# Designing a minibinder for a prephenate dehydrogenase dimerization domain

A histidine sits just past the point where the target's short N-terminal strand turns into a helix, and the binding site spreads to either side of it. The target is a prephenate dehydrogenase dimerization domain-containing protein from Pseudomonadota, and the binder has 63 residues. All structures and binding outcomes here come from computation, not experiment.

Target sequence: SALGATVLRMRPHNHDAAFAAVSHLPHLLAFAYFQAIAEQPAAKDYLSLAGPGFRDFTRIAAGEPAVWRDILLANKHEVLAQSKRFRTMLDQL

Starting binder: MSDLPVSPDYVFVVTLPSGRRLTQELPPYRPRWYVYERDGRVRPLEGDPETVDEAIALAERLQ

Co-folded model of the target and the binder:
């Protein structure tokens, strides 16, 4: 027995679609957001002012880069579809 | 359910009592389990578990 673990069994397609929406894209966005700030000339000054909201949103960007590259590439089509939906929503705000 | 073998037909998502999560993120022919820590870090599970129980046991170790 799994000592209280919950096990969900999913078809690969259903897993890939769901996780692109609620796991893979959020990690991509956190990484891209952090990188967009970090490459600015004033990045050091800006980051010194970071508050809890920024830290919470970008905390997941601290994961292993190679791990996330592999995950995002393995699910590229679903991740790109979710990214397009995200960009559309940003444009409509 | 905990004795379920690794299979190309399924992806398993395991939520541990601690709140950590394990899942396979790559195709079944190269199945790799990943551990999602509560602090947001994701790491590959070391080893080559053949069942969900083995994956859980590996994840519970501090190595």
């Amino acid at each position: 027995s799994a000592l209280g673990a919950t096990v969900l069994r999913m078809r690969p397609h259903n897993h890939d679609a769901a996780f692109a929406a609620v796991s893979h894209l959020p990690h991509l966005l956190a990484f891209a957001y952090f990188q967009a700030i970090a490459e600015q000339p004033a990045a050091k000054d800006y980051l010194s002012l970071a508050g809890p909201g920024f830290r919470d949103f970008t905390r997941i960007a601290a994961g292993e880069p190679a791990v996330w590259r592999d995950i995002l590439l393995a699910n590229k089509h679903e991740v790109l579809a979710q990214s397009k939906r995200f960009r559309t929503m940003l444009d409509q705000l | 359910m905990s004795d379920l073998p690794v299979s190309p037909d399924y992806v398993f998502v395991v939520t541990l009592p601690s709140g950590r999560r394990l899942t396979q993120e790559l195709p079944p022919y190269r199945p790799r389990w990943y551990v999602y820590e509560r602090d947001g870090r994701v790491r590959p599970l070391e080893g080559d578990p053949e069942t969900v129980d083995e994956a859980i046991a590996l994840a519970e170790r501090l190595q």

That histidine is the target's His15. The binder's first strand pairs with target Thr6 to Met10, and its other strands face the neighbouring helices. Changes always refer to the binder, and each mutant is compared with its parent, the best design so far.

## Around the target's His15

Does T15H+T23D+E25M leave binding intact? Binder Thr15 makes a backbone hydrogen bond with target Thr6, Thr23 bonds to target His15, and Glu25 bonds to target His24 beside Ile71.

Result: Yes, and predicted binding improves greatly, so this becomes the parent. The backbone bond survives. Asp23 bonds to target His15 and also contacts Phe19, while Met25 rests against the same histidine. Flanking that ring with a carboxylate and a flexible nonpolar chain plausibly helps, though no change is isolated.

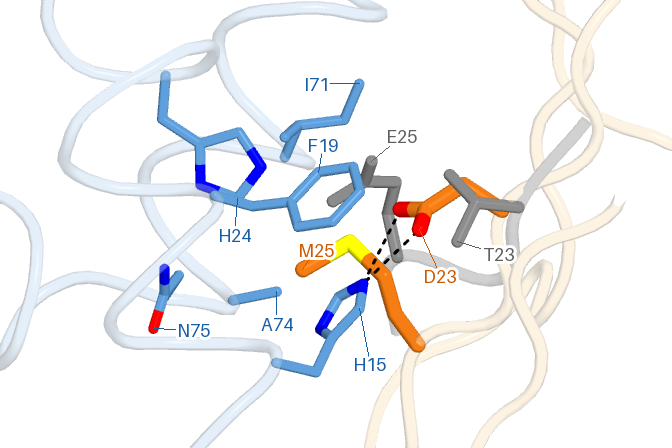
E25M and T23D near target His15, Phe19, His24 and Ile71, with old side chains gray, new ones orange and target residues blue. These views use one predicted model apiece and draw its polar contacts as dashes; the text counts only contacts that most of the models share.

Is D9S+V11A+L26F tolerated without loss of affinity? Binder Asp9 grazes target Met10 to Pro12. Val11 pairs with the target's Met10 backbone and touches Met10, Pro12 and His15, while Leu26 meets Pro12.

Result: No, predicted affinity falls sharply. Phe26 still meets Pro12, but Ala11 keeps only the backbone bond and the histidine contact. The smaller side chain probably leaves this corner underfilled.

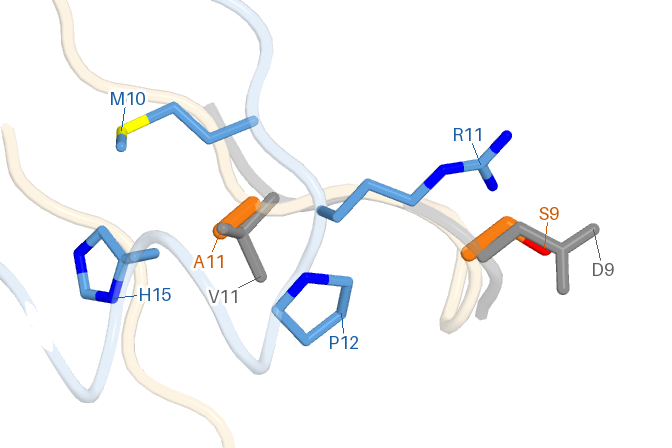
V11A and D9S beside target Met10, Arg11, Pro12 and His15.

## The helical face

Does L4Y+R21M+P27V+Y34F strengthen binding? Binder Leu4 touches target Val7, Arg21 lies against Phe19, and Tyr34 covers Val67 and Ile71. Pro27 has no lasting contact.

Result: Yes, it strengthens predicted binding, and all four changes carry forward. Met21 and Phe34 keep their predecessors' partners, Val27 reaches target Ala74, and Tyr4 leaves the interface. Binder Arg32 also gains a salt bridge to target Asp70. Greasier side chains may suit these nonpolar patches, but the credit cannot be divided.

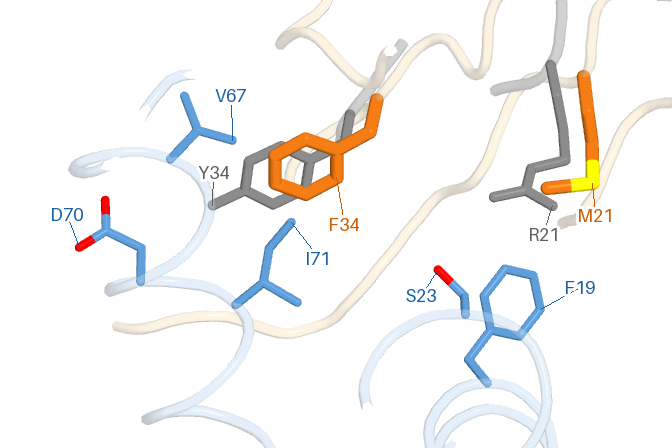
Y34F and R21M with target Phe19, Val67 and Ile71.

## The paired strands

Suppose P8K+Y10H+L16K were introduced. What would happen to binding? Binder Pro8 and Leu16 only brush target Pro12 and Ala5, respectively. Tyr10, in a loop, spans target Arg9 to Arg11 and hydrogen-bonds to Arg11.

Result: It would probably weaken greatly. His10 takes over Val11's backbone bond to target Met10, binder Phe12 pairs with Leu8, and Lys16 with Gly4. The strand appears to slip by one residue, which would give its side chains the wrong neighbours.

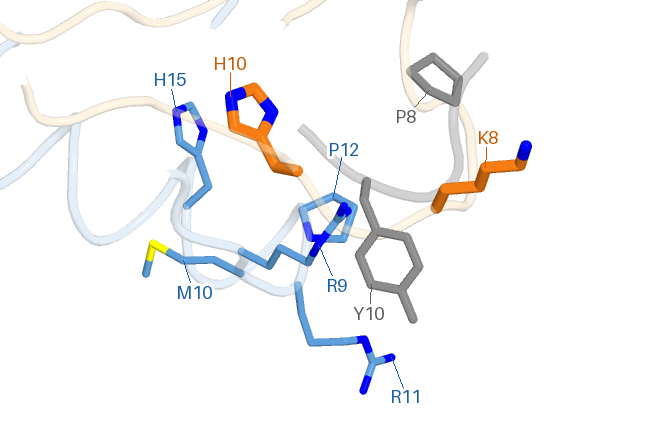
Y10H and P8K along target Arg9 to Pro12 and His15.

Is D9Y+V14E a stronger or weaker binder than the parent? Binder Asp9 sits at the fringe of the site, and Val14 lies against target Val7.

Result: Much weaker, by prediction. Tyr9 takes Tyr10's place along target Arg9 to Arg11, Tyr10 pairs with Met10, and Glu14 pairs with Thr6. This looks like another slip. The new tyrosine may compete for the old one's seat, or the acid may be avoiding Val7.

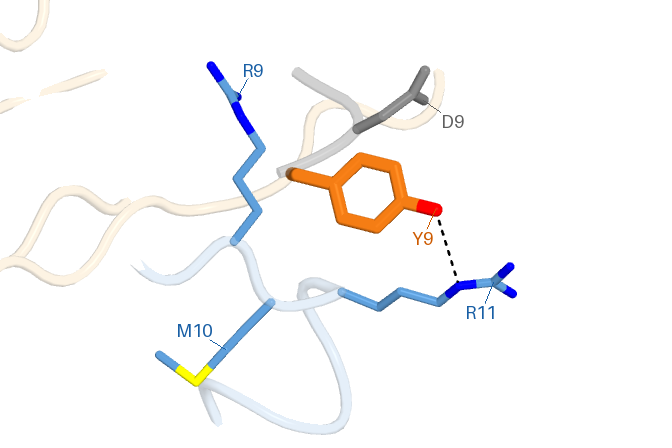
D9Y beside target Arg9, Met10 and Arg11, with the parent laid onto the mutant's pose.

## Polar groups at the interface

What's the verdict on D23E+R32K? Binder Asp23 bonds to target His15 and touches Phe19, while Arg32 bridges to target Asp70.

Result: Unfavourable, with far weaker predicted binding. Glu23 keeps those contacts and adds a bond to target His24, while Lys32 has no steady partner. The lost bridge or the longer acid could matter, but the contacts do not explain so large a drop.

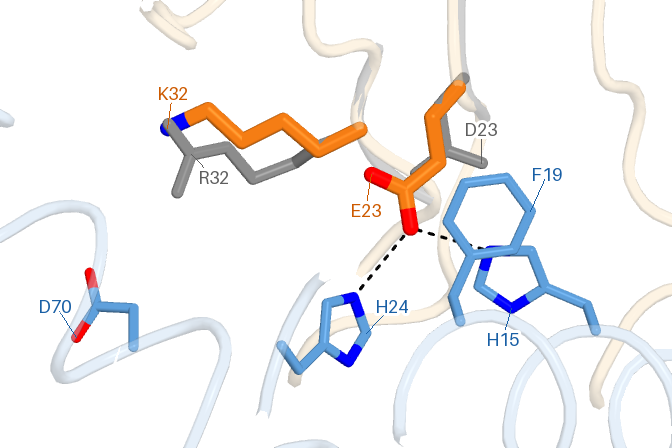
D23E and R32K with target His15, Phe19, His24 and Asp70.

Does H15T+F34Y, which restores two starting residues, leave binding intact? The binder's His15 pairs with target Thr6, and Phe34 covers Val67 and Ile71.

Result: Yes, predicted binding is essentially untouched, and the parent stays. Both positions keep their contacts, although the Arg32 bridge disappears. Position 15 seems to work through its backbone, which points to positions 23 and 25 as the likelier source of the first gain.

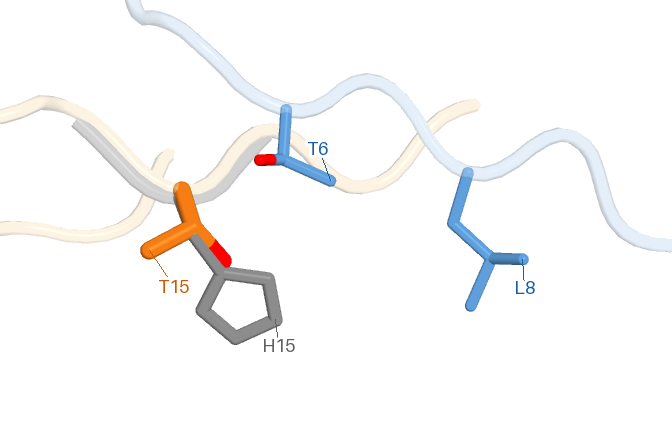
H15T next to target Thr6 and Leu8.

Is V14D+Q24I+D39N+D53A tolerated without loss of affinity? Binder Val14 meets target Val7, and Asp39 has a backbone bond to Arg59. Gln24 grazes target His15, and Asp53 grazes Ser1 and Ala2.

Result: No, much of the predicted affinity is lost. Asn39 and Ile24 keep the old contacts, and Ala53 has none. Asp14 pairs with target Thr6, as Glu14 did, and binder Tyr10 loses Met10 and Arg11. The repeat suggests that an acid opposite Val7 disturbs the strand pairing.

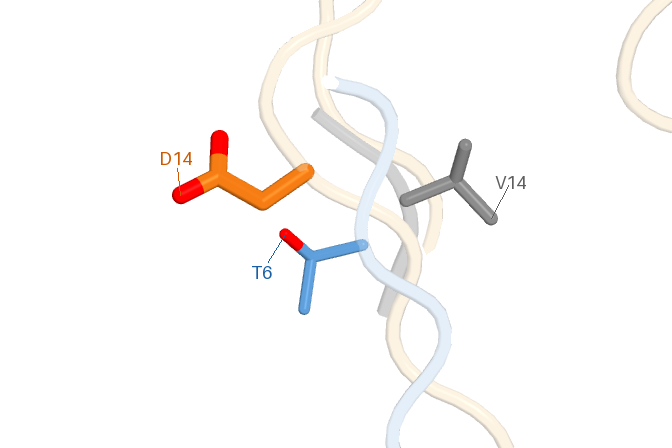
V14D at target Thr6, with the parent laid onto the mutant's pose.

## Along the first strand and its flanking loops

Does F12E+P17E+L26G strengthen binding? Binder Phe12 lies against target Arg9, Pro17 against Gly4, and Leu26 against Pro12.

Result: No, predicted binding gets far weaker, and no reliable complex emerges. Contacts therefore offer no explanation, though losing two large nonpolar side chains could harm both the interface and the binder's fold.

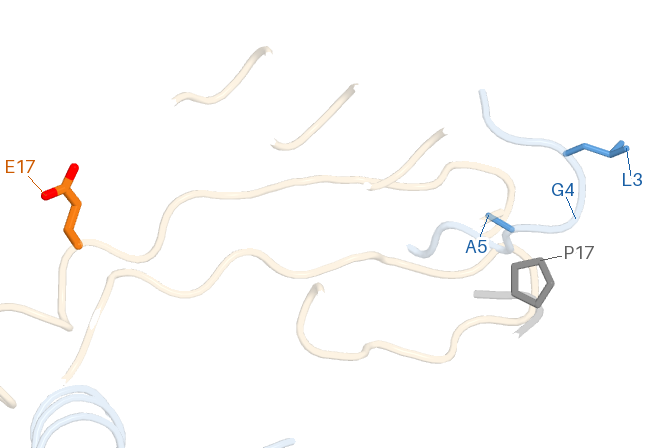
P17E near target Leu3, Gly4 and Ala5, with the mutant laid onto the parent's pose.

Suppose F12Y+P17L+R32S+V52E were introduced. How would binding respond? Binder Phe12 and Pro17 meet target Arg9 and Gly4, Arg32 bridges to Asp70, and Val52, on the binder's helix, touches Val7.

Result: It would probably weaken severely, and the modelled placement is again too uncertain to read. V52E is one suspect, since it too would put an acid beside the target's nonpolar Val7.

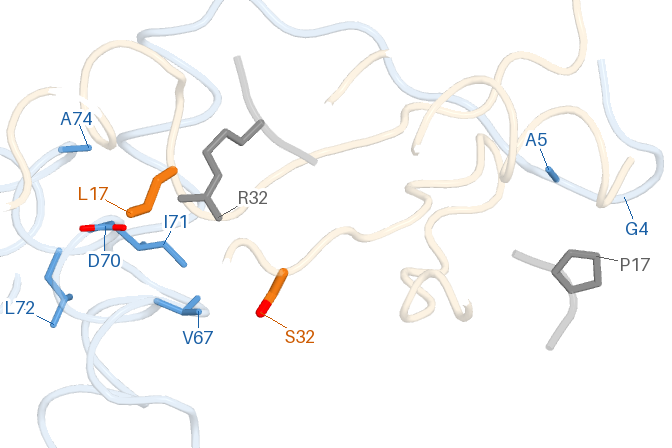
P17L and R32S near target Gly4, Ala5 and Asp70, with the mutant laid onto the parent's pose.

Is D9E+V14A+P17K a stronger or weaker binder than the parent? Binder Asp9 skims target Met10 to Pro12, Val14 meets Val7, and Pro17 meets Gly4.

Result: Neither. It is predicted to be about on par, and the parent is kept. Glu9 stays peripheral, Lys17 still meets Gly4, and Ala14 only brushes Thr6 and Val7. Proline seems dispensable at 17, and the earlier trouble at 14 more likely reflects added charge than lost bulk.

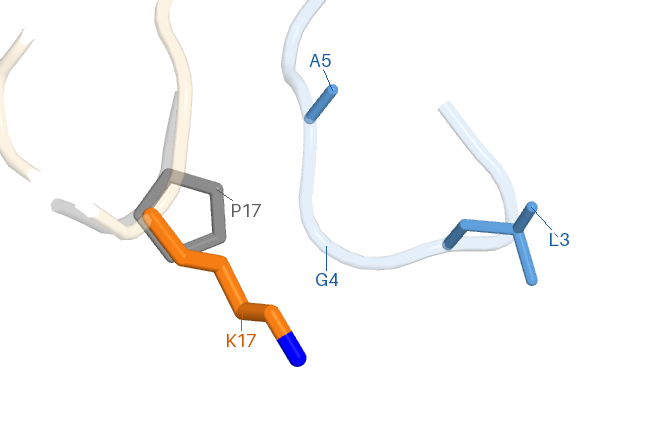
P17K beside target Leu3, Gly4 and Ala5.

What's the verdict on V11P+F12I+L26A+V27K? Binder Val11 nestles among target Met10, Pro12 and His15. Phe12 touches Arg9, Leu26 touches Pro12, and Val27 touches Ala74.

Result: Unfavourable, with a large predicted loss. Pro11 retains a backbone bond to Met10 but no longer packs against it, Ile12 gives up Arg9, and Ala26 and Lys27 lose touch with the target. Several thinned contacts probably add up.

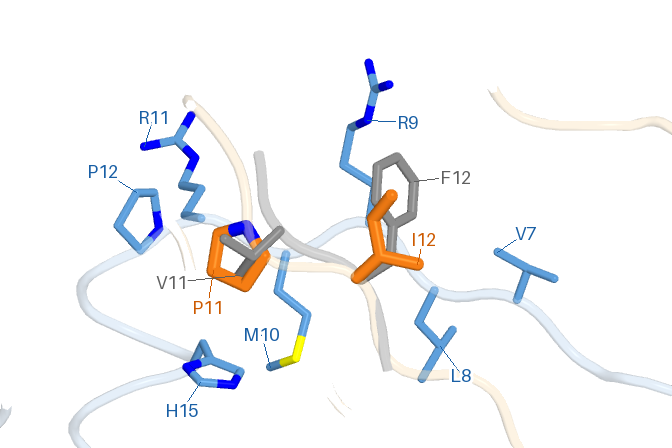
V11P and F12I along target Val7 to Pro12 and His15.

## The rim near the target's Val67

Does P44I+Q63P leave binding intact? Binder Pro44, in the fourth strand, rests on target Val67. The terminal Gln63 has no stable contact.

Result: Yes, and predicted binding improves, making this the new parent. Ile44 only grazes Val67, Pro63 stays clear, and the Arg32 bridge is lost, so the contacts do not account for the gain. Isoleucine may simply suit a strand better than proline.

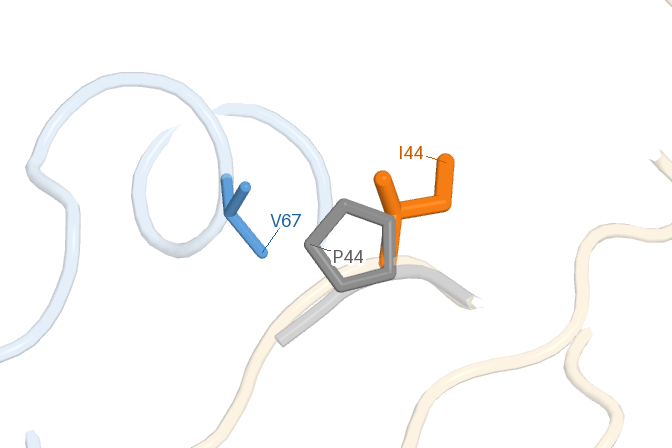
P44I beside target Val67.

## The stretch from the target's Arg9 to Pro12

Is M1L+Y10D+Q24S tolerated without loss of affinity? Binder Met1 has no steady partner, Tyr10 spans target Arg9 to Arg11, and Gln24 brushes target His15.

Result: No, predicted affinity drops. Leu1 and Ser24 make only glancing contacts, and Asp10 keeps Arg9 alone. Even between two arginines, a negative charge seems a poor substitute for a broad ring.

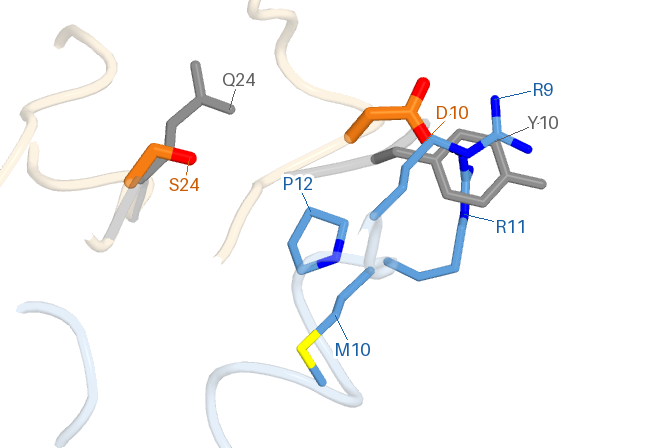
Y10D and Q24S near target Arg9 to Pro12.

Does Y10V+D23F+P28S+V42I strengthen binding? Binder Tyr10 covers target Arg9 to Arg11, and Asp23 bonds to His15 beside Phe19. Pro28 grazes target Ala74, and Val42 meets Trp68.

Result: No, predicted binding gets much weaker. Ile42 adds target His27 and Val67, but Val10 reaches only Arg9, Ser28 loses contact, and Phe23 touches Phe19 without engaging His15. The losses at 10 and 23 probably outweigh the extra packing.

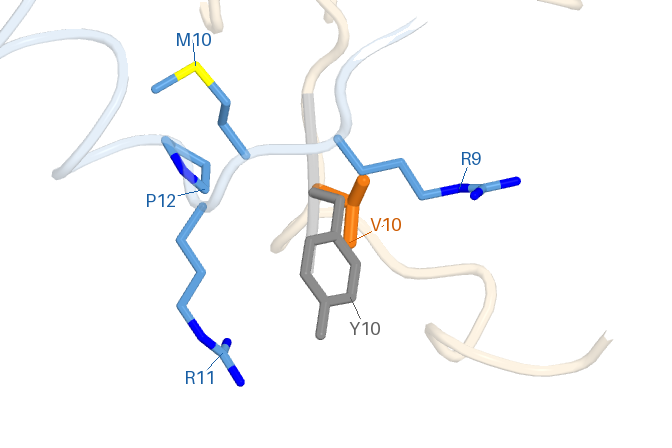
Y10V beside target Arg9 to Pro12.

Suppose Y10D+V11W+E60D were introduced. What would become of binding? Binder Tyr10 and Val11 together cover target Arg9 to Pro12 and His15, while Glu60 skims Ser1.

Result: It would probably weaken greatly. Asp10 misses Arg11 and Asp60 touches nothing. Trp11 keeps the backbone bond and Pro12 but loses its packing with Met10 and His15, and binder Leu26 comes off Pro12. The drop exceeds that of the previous Y10D mutant, hinting that tryptophan is too bulky here.

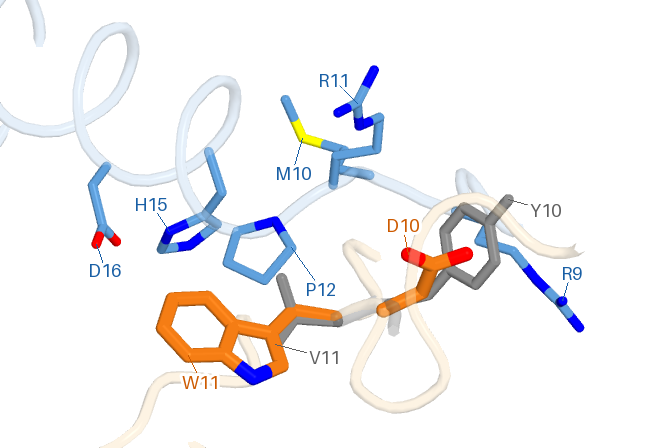
V11W and Y10D among target Arg9 to Pro12, His15 and Asp16.

## What the target wants

The best design is L4Y+T15H+R21M+T23D+E25M+P27V+Y34F+P44I+Q63P. It has a confidently modelled interface and is predicted to bind far better than the starting binder.

Final binder: MSDYPVSPDYVFVVHLPSGRMLDQMLVPYRPRWFVYERDGRVRILEGDPETVDEAIALAERLP

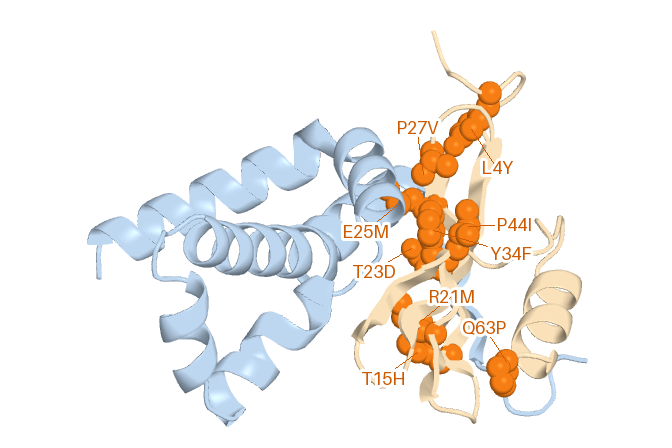
The final complex, with the target pale blue, the binder pale orange and side chains that differ from the start as orange spheres.

The predictions favour a strand held in register, with binder positions 11, 13 and 15 paired to target Met10, Leu8 and Thr6. Along it they favour tyrosine at 10 across target Arg9 to Arg11, valine at 11, phenylalanine at 12 and a small nonpolar residue at 14. Around target His15 and Phe19, they favour aspartate at 23 between methionines at 21 and 25.

Nonpolar side chains complete the favoured interface: binder Leu26 on target Pro12, Val27 on Ala74, an aromatic at 34 over Val67 and Ile71, and Val42 on Trp68. The side chains at 15 and 17 have some latitude, and the salt bridge to target Asp70 appears optional.

The predictions disfavour acids facing target Val7, smaller residues at 10, and replacing Val11 or Asp23. Since every mutant combines several changes, these single-position preferences remain inferences.